Substitutions in a nanobody against a Sphingomonadaceae STAS/SEC14 domain-containing protein

Target, the STAS/SEC14 domain-containing protein: MISVSYEEESGIVCTIASGLASVEEFEAYMPRAVELMQRSRARHGRSLHLVDAADNPVQARDTFDHITEVSSPAMEDEDRCAVIVHSTLARMQINRMGDSFVRRFFADREEARTWLLDEAQAEVGQ

Starting nanobody, numbered sequentially rather than by an antibody scheme: EVQLQESGGGLVQAGGSLRLSCAASGSISDYNILGWYRQAPGKQREVVAVIFSGGIKAYVDSVKGRFTISRDNAKNTVYLQMNSLKPEDTAVYYCNVWKKGRRGEDEWGKGTLVTVSS

The two are predicted to dock like this:
Amino acid sequence: MISVSYEEESGIVCTIASGLASVEEFEAYMPRAVELMQRSRARHGRSLHLVDAADNPVQARDTFDHITEVSSPAMEDEDRCAVIVHSTLARMQINRMGDSFVRRFFADREEARTWLLDEAQAEVGQ
Amino acid sequence: EVQLQESGGGLVQAGGSLRLSCAASGSISDYNILGWYRQAPGKQREVVAVIFSGGIKAYVDSVKGRFTISRDNAKNTVYLQMNSLKPEDTAVYYCNVWKKGRRGEDEWGKGTLVTVSS
């Protein structure tokens, strides 16, 4: 299961990922995720994305490859992504995605959120 | 910098079809995401469908199986084929193109009204 929402107060895009995802589930998620990331970029000069993957297992290889292919065009160098993850194997899989932007891993949601808000204040446009 | 112009909107009965076109003033082949959005009266604008630069298409659940997004790079045009229209599809439809950059560069069309009568 994968879903996305937007924190209006902070301009943070929030994704919850739990269990195995199908290609179909991910494809249904992406249009809304793209829209909210662009809204976050309009507000902060970069998207601020909190991904709660605490209950996210290692994904099937074909699914992960598809996620990577679809996600990559949607990301920019200035974007910031905080990933909440508890599993070492899931963390290692997520690390294999392309890195045109800063991604950082956390065990705690409030630490992740604080980091994103600090990054919102960082200078944009190098 | 491209300018976008939507066309093809209008009044249609429920169950009917419309094809929306979005003509760009320049090349759309360099854009990373092409999309259609809609805004119903009293609601926030929402995404309907997107095409990624690799050709993958994605749709929100409410239109999946009924709408098809496509593009013609030679004509610099993005299309939305809307079949089996429902009154809840009534909205102003906007075209958007987005390209990677320092802050991301996007362009919006001015919108075309689609009204679906019961």
């Amino acid at each position: 299961m994968i879903s996305v929402s937007y924190e209006e107060e902070s301009g943070i895009v929030c994704t919850i990922a739990s269990g195995l995802a199908s290609v179909e589930e991910f494809e249904a998620y992406m249009p809304r995720a793209v829209e909210l990331m662009q809204r976050s970029r309009a507000r902060h000069g970069r998207s601020l994305h909190l991904v709660d993957a605490a209950d996210n297992p290692v994904q099937a290889r074909d699914t992960f490859d598809h996620i990577t292919e679809v996600s990559s065009p949607a990301m920019e160098d200035e974007d910031r992504c905080a990933v909440i993850v508890h599993s070492t194997l899931a963390r290692m899989q997520i690390n294999r995605m392309g890195d045109s932007f800063v991604r950082r891993f956390f065990a705690d949601r409030e630490e992740a959120r604080t980091w994103l808000l600090d990054e919102a204040q960082a200078e944009v446009g190098q | 910098e491209v300018q976008l112009q939507e066309s093809g909107g209008g009044l249609v009965q429920a169950g009917g079809s419309l094809r929306l076109s979005c003509a760009a003033s320049g090349s759309i082949s360099d854009y990373n995401i092409l999309g259609w959005y809609r805004q119903a009266p009293g609601k926030q604008r929402e995404v309907v469908a997107v095409i990624f630069s690799g050709g993958i298409k994605a749709y929100v659940d409410s239109v999946k199986g009924r709408f098809t997004i496509s593009r013609d790079n030679a004509k610099n045009t993005v299309y939305l084929q809307m079949n089996s229209l429902k009154p809840e599809d009534t909205a102003v439809y906007y075209c958007n193109v987005w390209k990677k950059g320092r802050r991301g560069e996007d362009e919006w069309g001015k919108g075309t009204l689609v009204t679906v009568s019961s």

All structures and binding changes here were predicted by computer, not measured in the lab.

1. The first round combined K100I and D106S in the binder's CDR3. K100 had hydrogen-bonded to the backbone of target S72 and M75 and rested against P73, while D106 only grazed target Q38. After these substitutions, the binder showed a predicted loss in affinity relative to the starting design, which remained the current lead. No reliable binding pose emerged. Isoleucine's side chain cannot donate hydrogen bonds, a plausible cause, although D106S may have contributed.

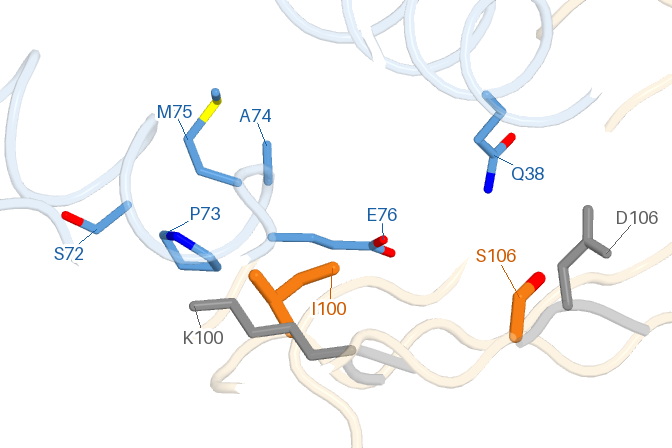
K100I and D106S near target Q38, S72, P73, M75 and E76, with old side chains in gray, new ones in orange and target residues in blue. Here and below, any dashes link polar atoms that lie close in one sampled model; a bond that most other predictions lack is treated as absent in the text.

2. I56F changed a CDR2 residue that lay against target H66 and V70. The thing to know about this substitution is that it greatly strengthened the predicted interaction, and it became the current lead. F56 kept V70 and traded H66 for E27 and M30. Elsewhere, binder F52 shifted from V70 to P73, and binder G101 gained a backbone hydrogen bond to E76. The broad ring probably covered the greasy M30/V70 patch better than isoleucine had.

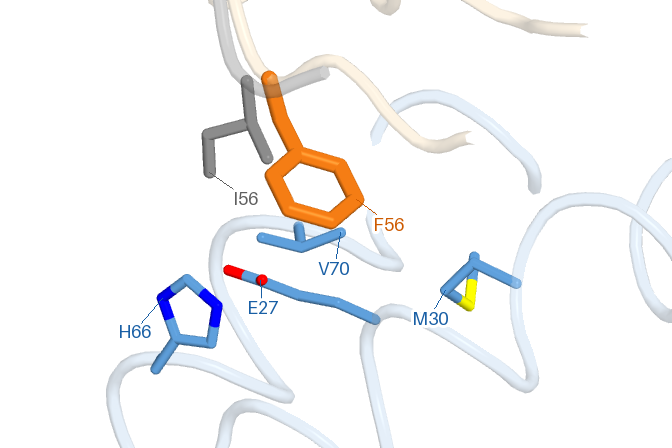
I56F with target E27, M30, H66 and V70.

3. F56K put lysine in place of the ring contacting target E27, M30 and V70. Once it was introduced, the modelled interaction weakened sharply, and F56 stayed. The binder could not be placed with confidence. Lysine might in principle pair with E27, but a flexible, charged chain was probably poor cover for methionine and valine.

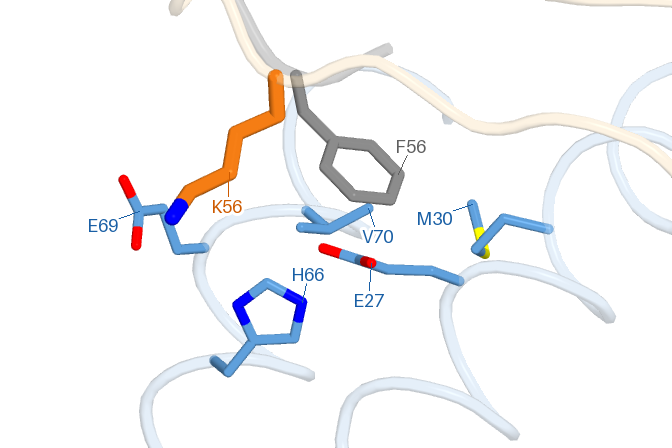
F56K with target E27, M30, H66, E69 and V70.

4. This round combined I33L in CDR1 with S53R and F56Y in CDR2. I33 had sat against target V34 and A74, S53 had brushed P73, and F56 had covered E27, M30 and V70. The binder showed a large loss in predicted affinity, so none was kept. With no dependable pose, the cause stayed open: altered branching at 33, a bulky charge at 53 or an added hydroxyl at 56 could each have disturbed the fit.

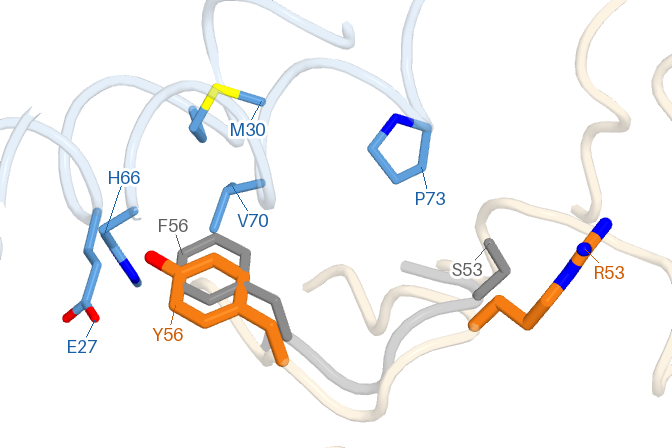
F56Y and S53R with target E27, M30, H66, V70 and P73.

5. Next came F56L, with N96D and R102Q in CDR3. F56 had contacted target E27, M30 and V70, and N96 had skimmed Q38. R102 had lain along V124 and G125 in the target's tail, hydrogen-bonding to their backbone. Together the substitutions greatly weakened the predicted interaction and were dropped. Again the pose was uncertain. Losing the ring would fit the weaker showing of isoleucine at 56, but leucine was not tested alone.

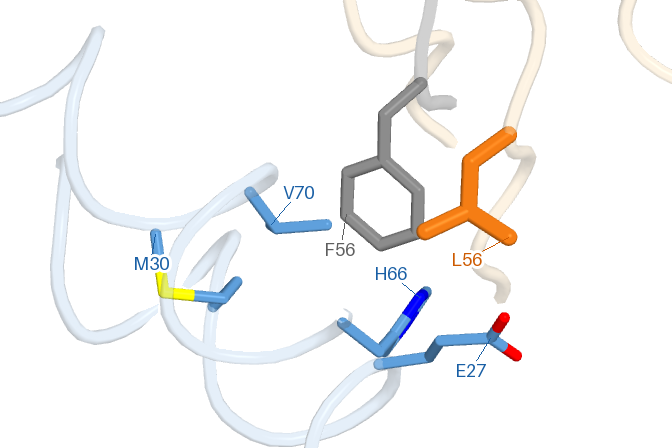
F56L with target E27, M30, H66 and V70.

6. R103L and D106S changed peripheral CDR3 residues, R103 having lightly touched target G45 and E76, and D106 target Q38. Once they were introduced, the computed interaction weakened, and the current lead stood. L103 only grazed G45, and S106 had no lasting contact. Such faint contacts explained little. D106S had now appeared in two losing designs, though never alone.

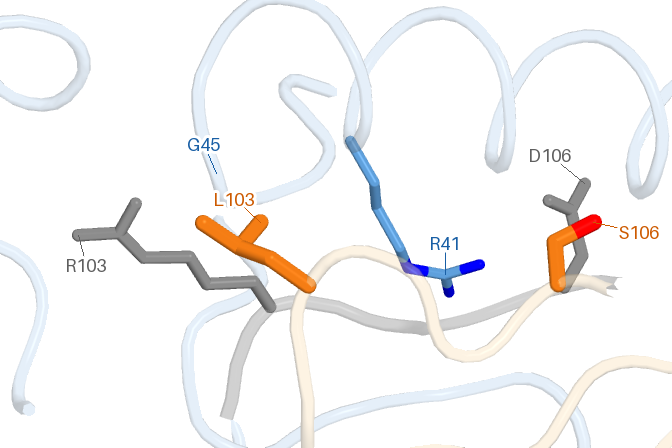
R103L and D106S with target R41 and G45, the old binder overlaid on the new pose.

7. N96S shortened a CDR3 residue in marginal contact with target Q38. The binder showed a predicted loss in affinity, and N96 stayed. S96 made no consistent contact, although binder D106 gained a hydrogen bond to Q38 and binder F52 regained V70. The contacts did not account for the loss; asparagine may have helped support the loop.

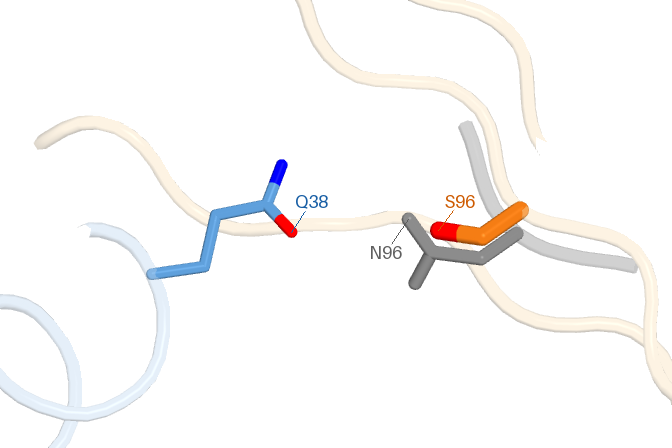
N96S with target Q38.

8. This round paired Y59V in CDR2 with K100R. Y59 had just reached target P31, while K100 had hydrogen-bonded to the S72 and M75 backbone and leaned on P73, M75 and E76. The pair strengthened the predicted interaction and was carried into the current lead. V59 still only brushed P31. R100 kept the backbone bonds, with its packing narrowed to E76. Binder F52 also picked up V70, and binder R102 reached Q126. Arginine suits exposed backbone carbonyls, but so does lysine, and this round could not assign the credit.

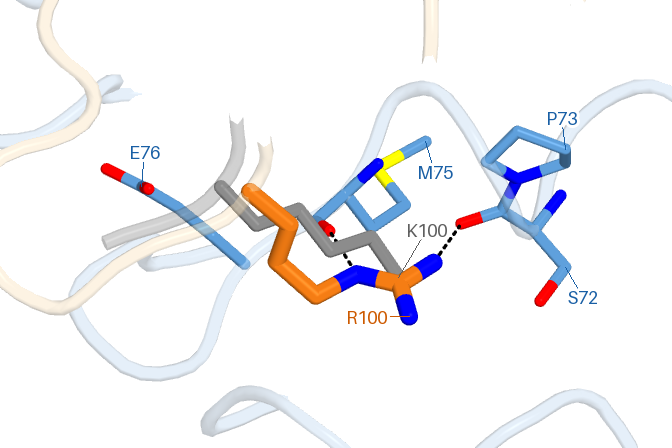
K100R with target S72, P73, M75 and E76.

9. G101E added an acidic side chain in CDR3, where glycine's backbone had hydrogen-bonded to target E76. Once it was introduced, the modelled interaction weakened, and it was discarded. E101 had no steady contact, binder G104 lost its own backbone bond to E76, and binder R102 left Q126. The loop may have needed glycine's compactness or flexibility, with repulsion from E76 a possible extra cost.

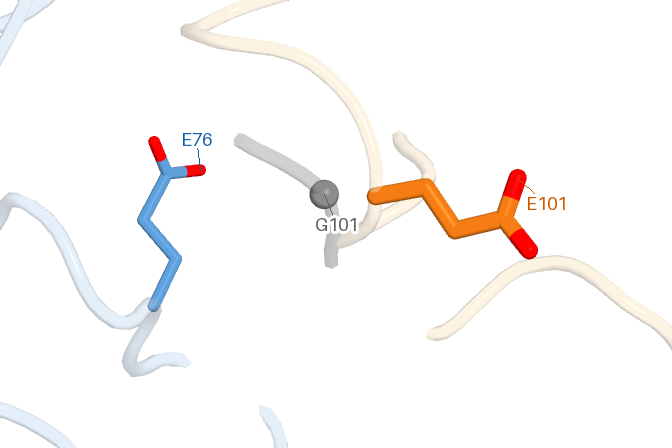
G101E with target E76.

10. G101F tried an uncharged ring at the same glycine, again beside target E76. The binder showed a large drop in predicted affinity, so G101 stayed. F101 preserved the backbone bond, and only binder R102's contact with Q126 was lost, which hardly explained so big a change. Since both replacements did worse, the likely issue was room or backbone shape more than charge alone.

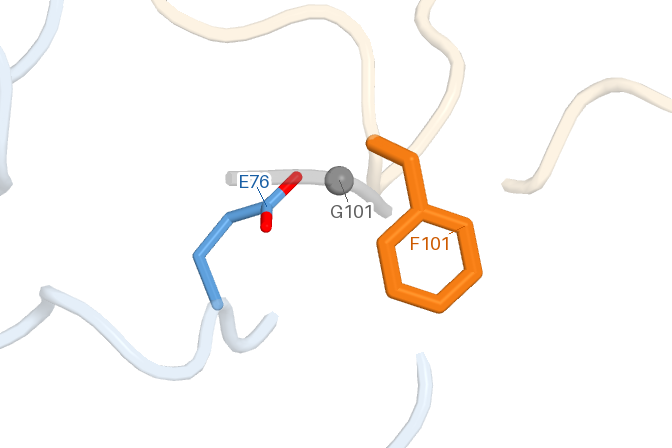
G101F with target E76.

11. I33L was paired with W98D in CDR3. I33 had nestled against target V34 and A74, and W98 against R41, A74 and E76. These substitutions greatly weakened the predicted interaction and were not kept. No trustworthy pose was found. Aspartate removed a large ring and probably put negative charge near E76, making it a natural suspect. However, I33L had also been in round 4's steep decline, so neither could be singled out.

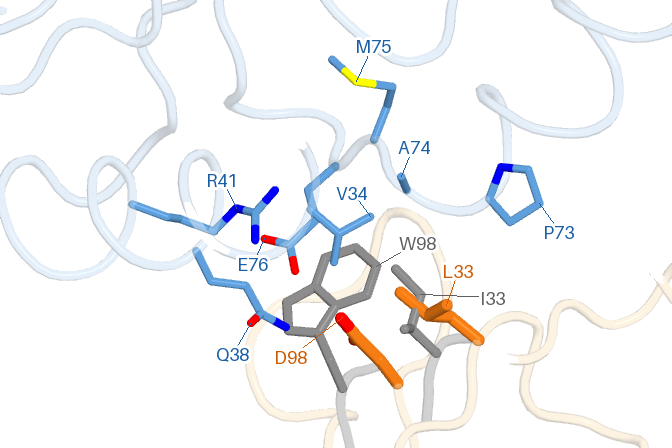
W98D and I33L with target V34, Q38, R41, A74 and E76.

12. This round combined R100K and R102Q. R100 had bonded to the backbone of target S72 and M75 and touched E76, while R102 had lain on G125 and Q126, bonding to the latter's backbone. Once both were introduced, the predicted interaction persisted essentially unaltered, and the current lead was retained. K100 bonded to S72 and contacted P73 and E76. Q102 left the tail and only grazed E76, and binder G104 lost its bond to E76. The tail contacts were apparently dispensable.

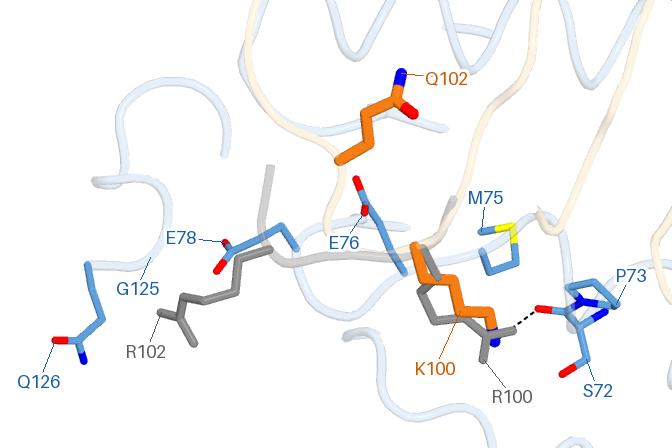
R100K and R102Q with target S72, P73, M75, E76, G125 and Q126.

13. R100K was then tested alone, replacing the arginine that held the backbone of target S72 and M75 and touched E76. The binder showed rough parity in predicted affinity with the current lead, which kept R100. Lysine made the same backbone bonds and rested on P73 and E76. Either long, positive donor seemed to serve, which pointed indirectly to Y59V as the source of round 8's gain, although its contacts offered no explanation.

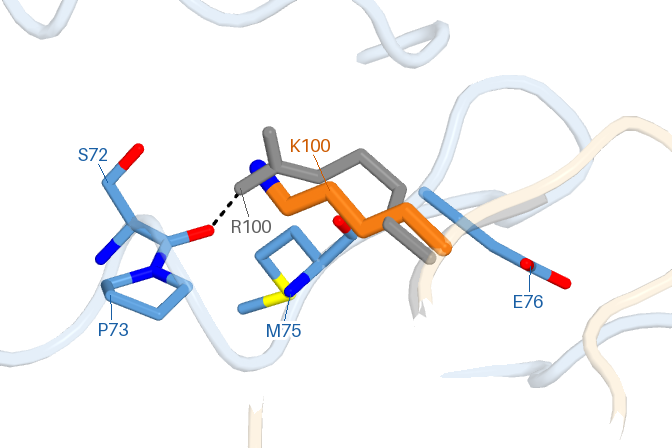
R100K with target S72, P73, M75 and E76.

14. R103N and G104R moved an arginine one step along CDR3. R103 had grazed target G45 and E76, and G104's backbone had bonded to E76. The pair left the predicted interaction about where it was and was not adopted. N103 made no lasting contact. R104 formed a salt bridge with E76 and a hydrogen bond to the G45 backbone, but sat near the like charge of target R41. Binder K64 also paired with E24, and binder W98 bonded to Q38. Repulsion and the cost of burying polar groups may have offset these additions.

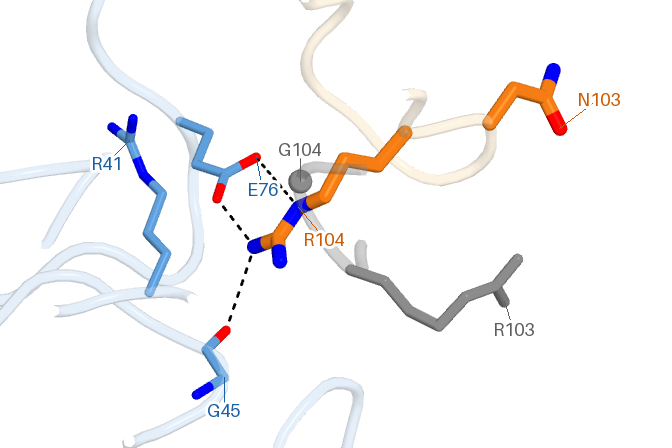
G104R and R103N with target R41, G45 and E76, the old binder overlaid on the new pose.

15. F52L and K57T in CDR2 were combined with R102Q. F52 had spanned target M30, V34, V70, P73 and A74, K57 had no stable contact, and R102 had held G125 and Q126. Once these were introduced, the predicted interaction strengthened, and this design became the current lead. L52 contacted just V70 and P73, T57 stayed off the target, and Q102 brushed R41 and E76. Binder G104 lost its bond to E76. The thinner contacts did not explain the gain. R102Q had looked neutral in round 12, so a CDR2 substitution was the likelier source, but neither was isolated.

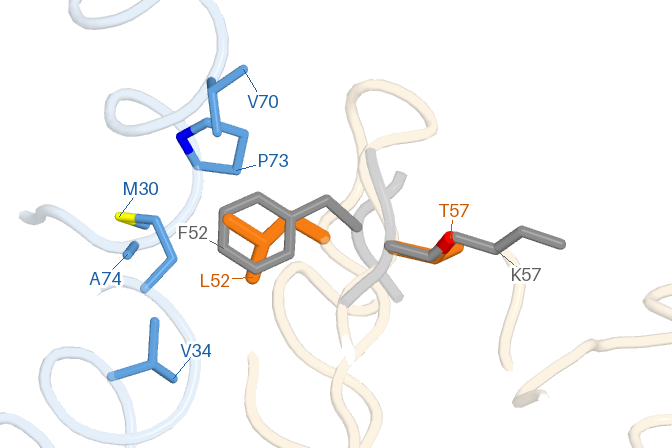
F52L and K57T with target M30, V34, V70, P73 and A74.

The best design overall came from round 15 and carried F52L, I56F, K57T, Y59V, K100R and R102Q. It had a confidently modelled interface and was predicted to bind far better than the start.

Final sequence: EVQLQESGGGLVQAGGSLRLSCAASGSISDYNILGWYRQAPGKQREVVAVILSGGFTAVVDSVKGRFTISRDNAKNTVYLQMNSLKPEDTAVYYCNVWKRGQRGEDEWGKGTLVTVSS

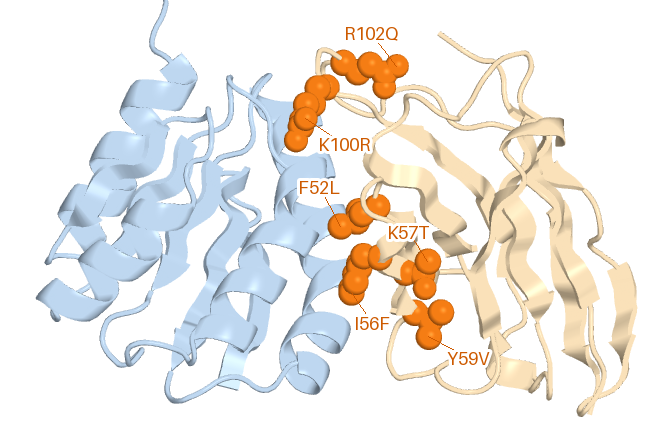
The final complex, with the target in pale blue, the binder in pale orange and side chains that differ from the start as orange spheres.

For this target, the predictions favored hydrophobic cover over its helices, most clearly binder F56 on target E27, M30 and V70, with L52 on V70 and P73. Binder I33 against V34, Q38 and A74, and W98 against Q38, R41, A74 and E76, also looked worth keeping, though neither was changed alone. Binder V47, V50 and A58 covered target P31, with V47's backbone bonding to E35, but these were never varied.

At the target's S72 to E76 stretch, the predictions favored hydrogen bonding: arginine or lysine at binder position 100 for the S72 and M75 backbone, and glycine at 101, whose backbone met E76. They disfavored lysine at 56, glutamate or phenylalanine at 101, and serine in place of N96, and every design that gave up F56 fared far worse. Holding the target's tail or adding a salt bridge beside R41 brought no evident predicted benefit.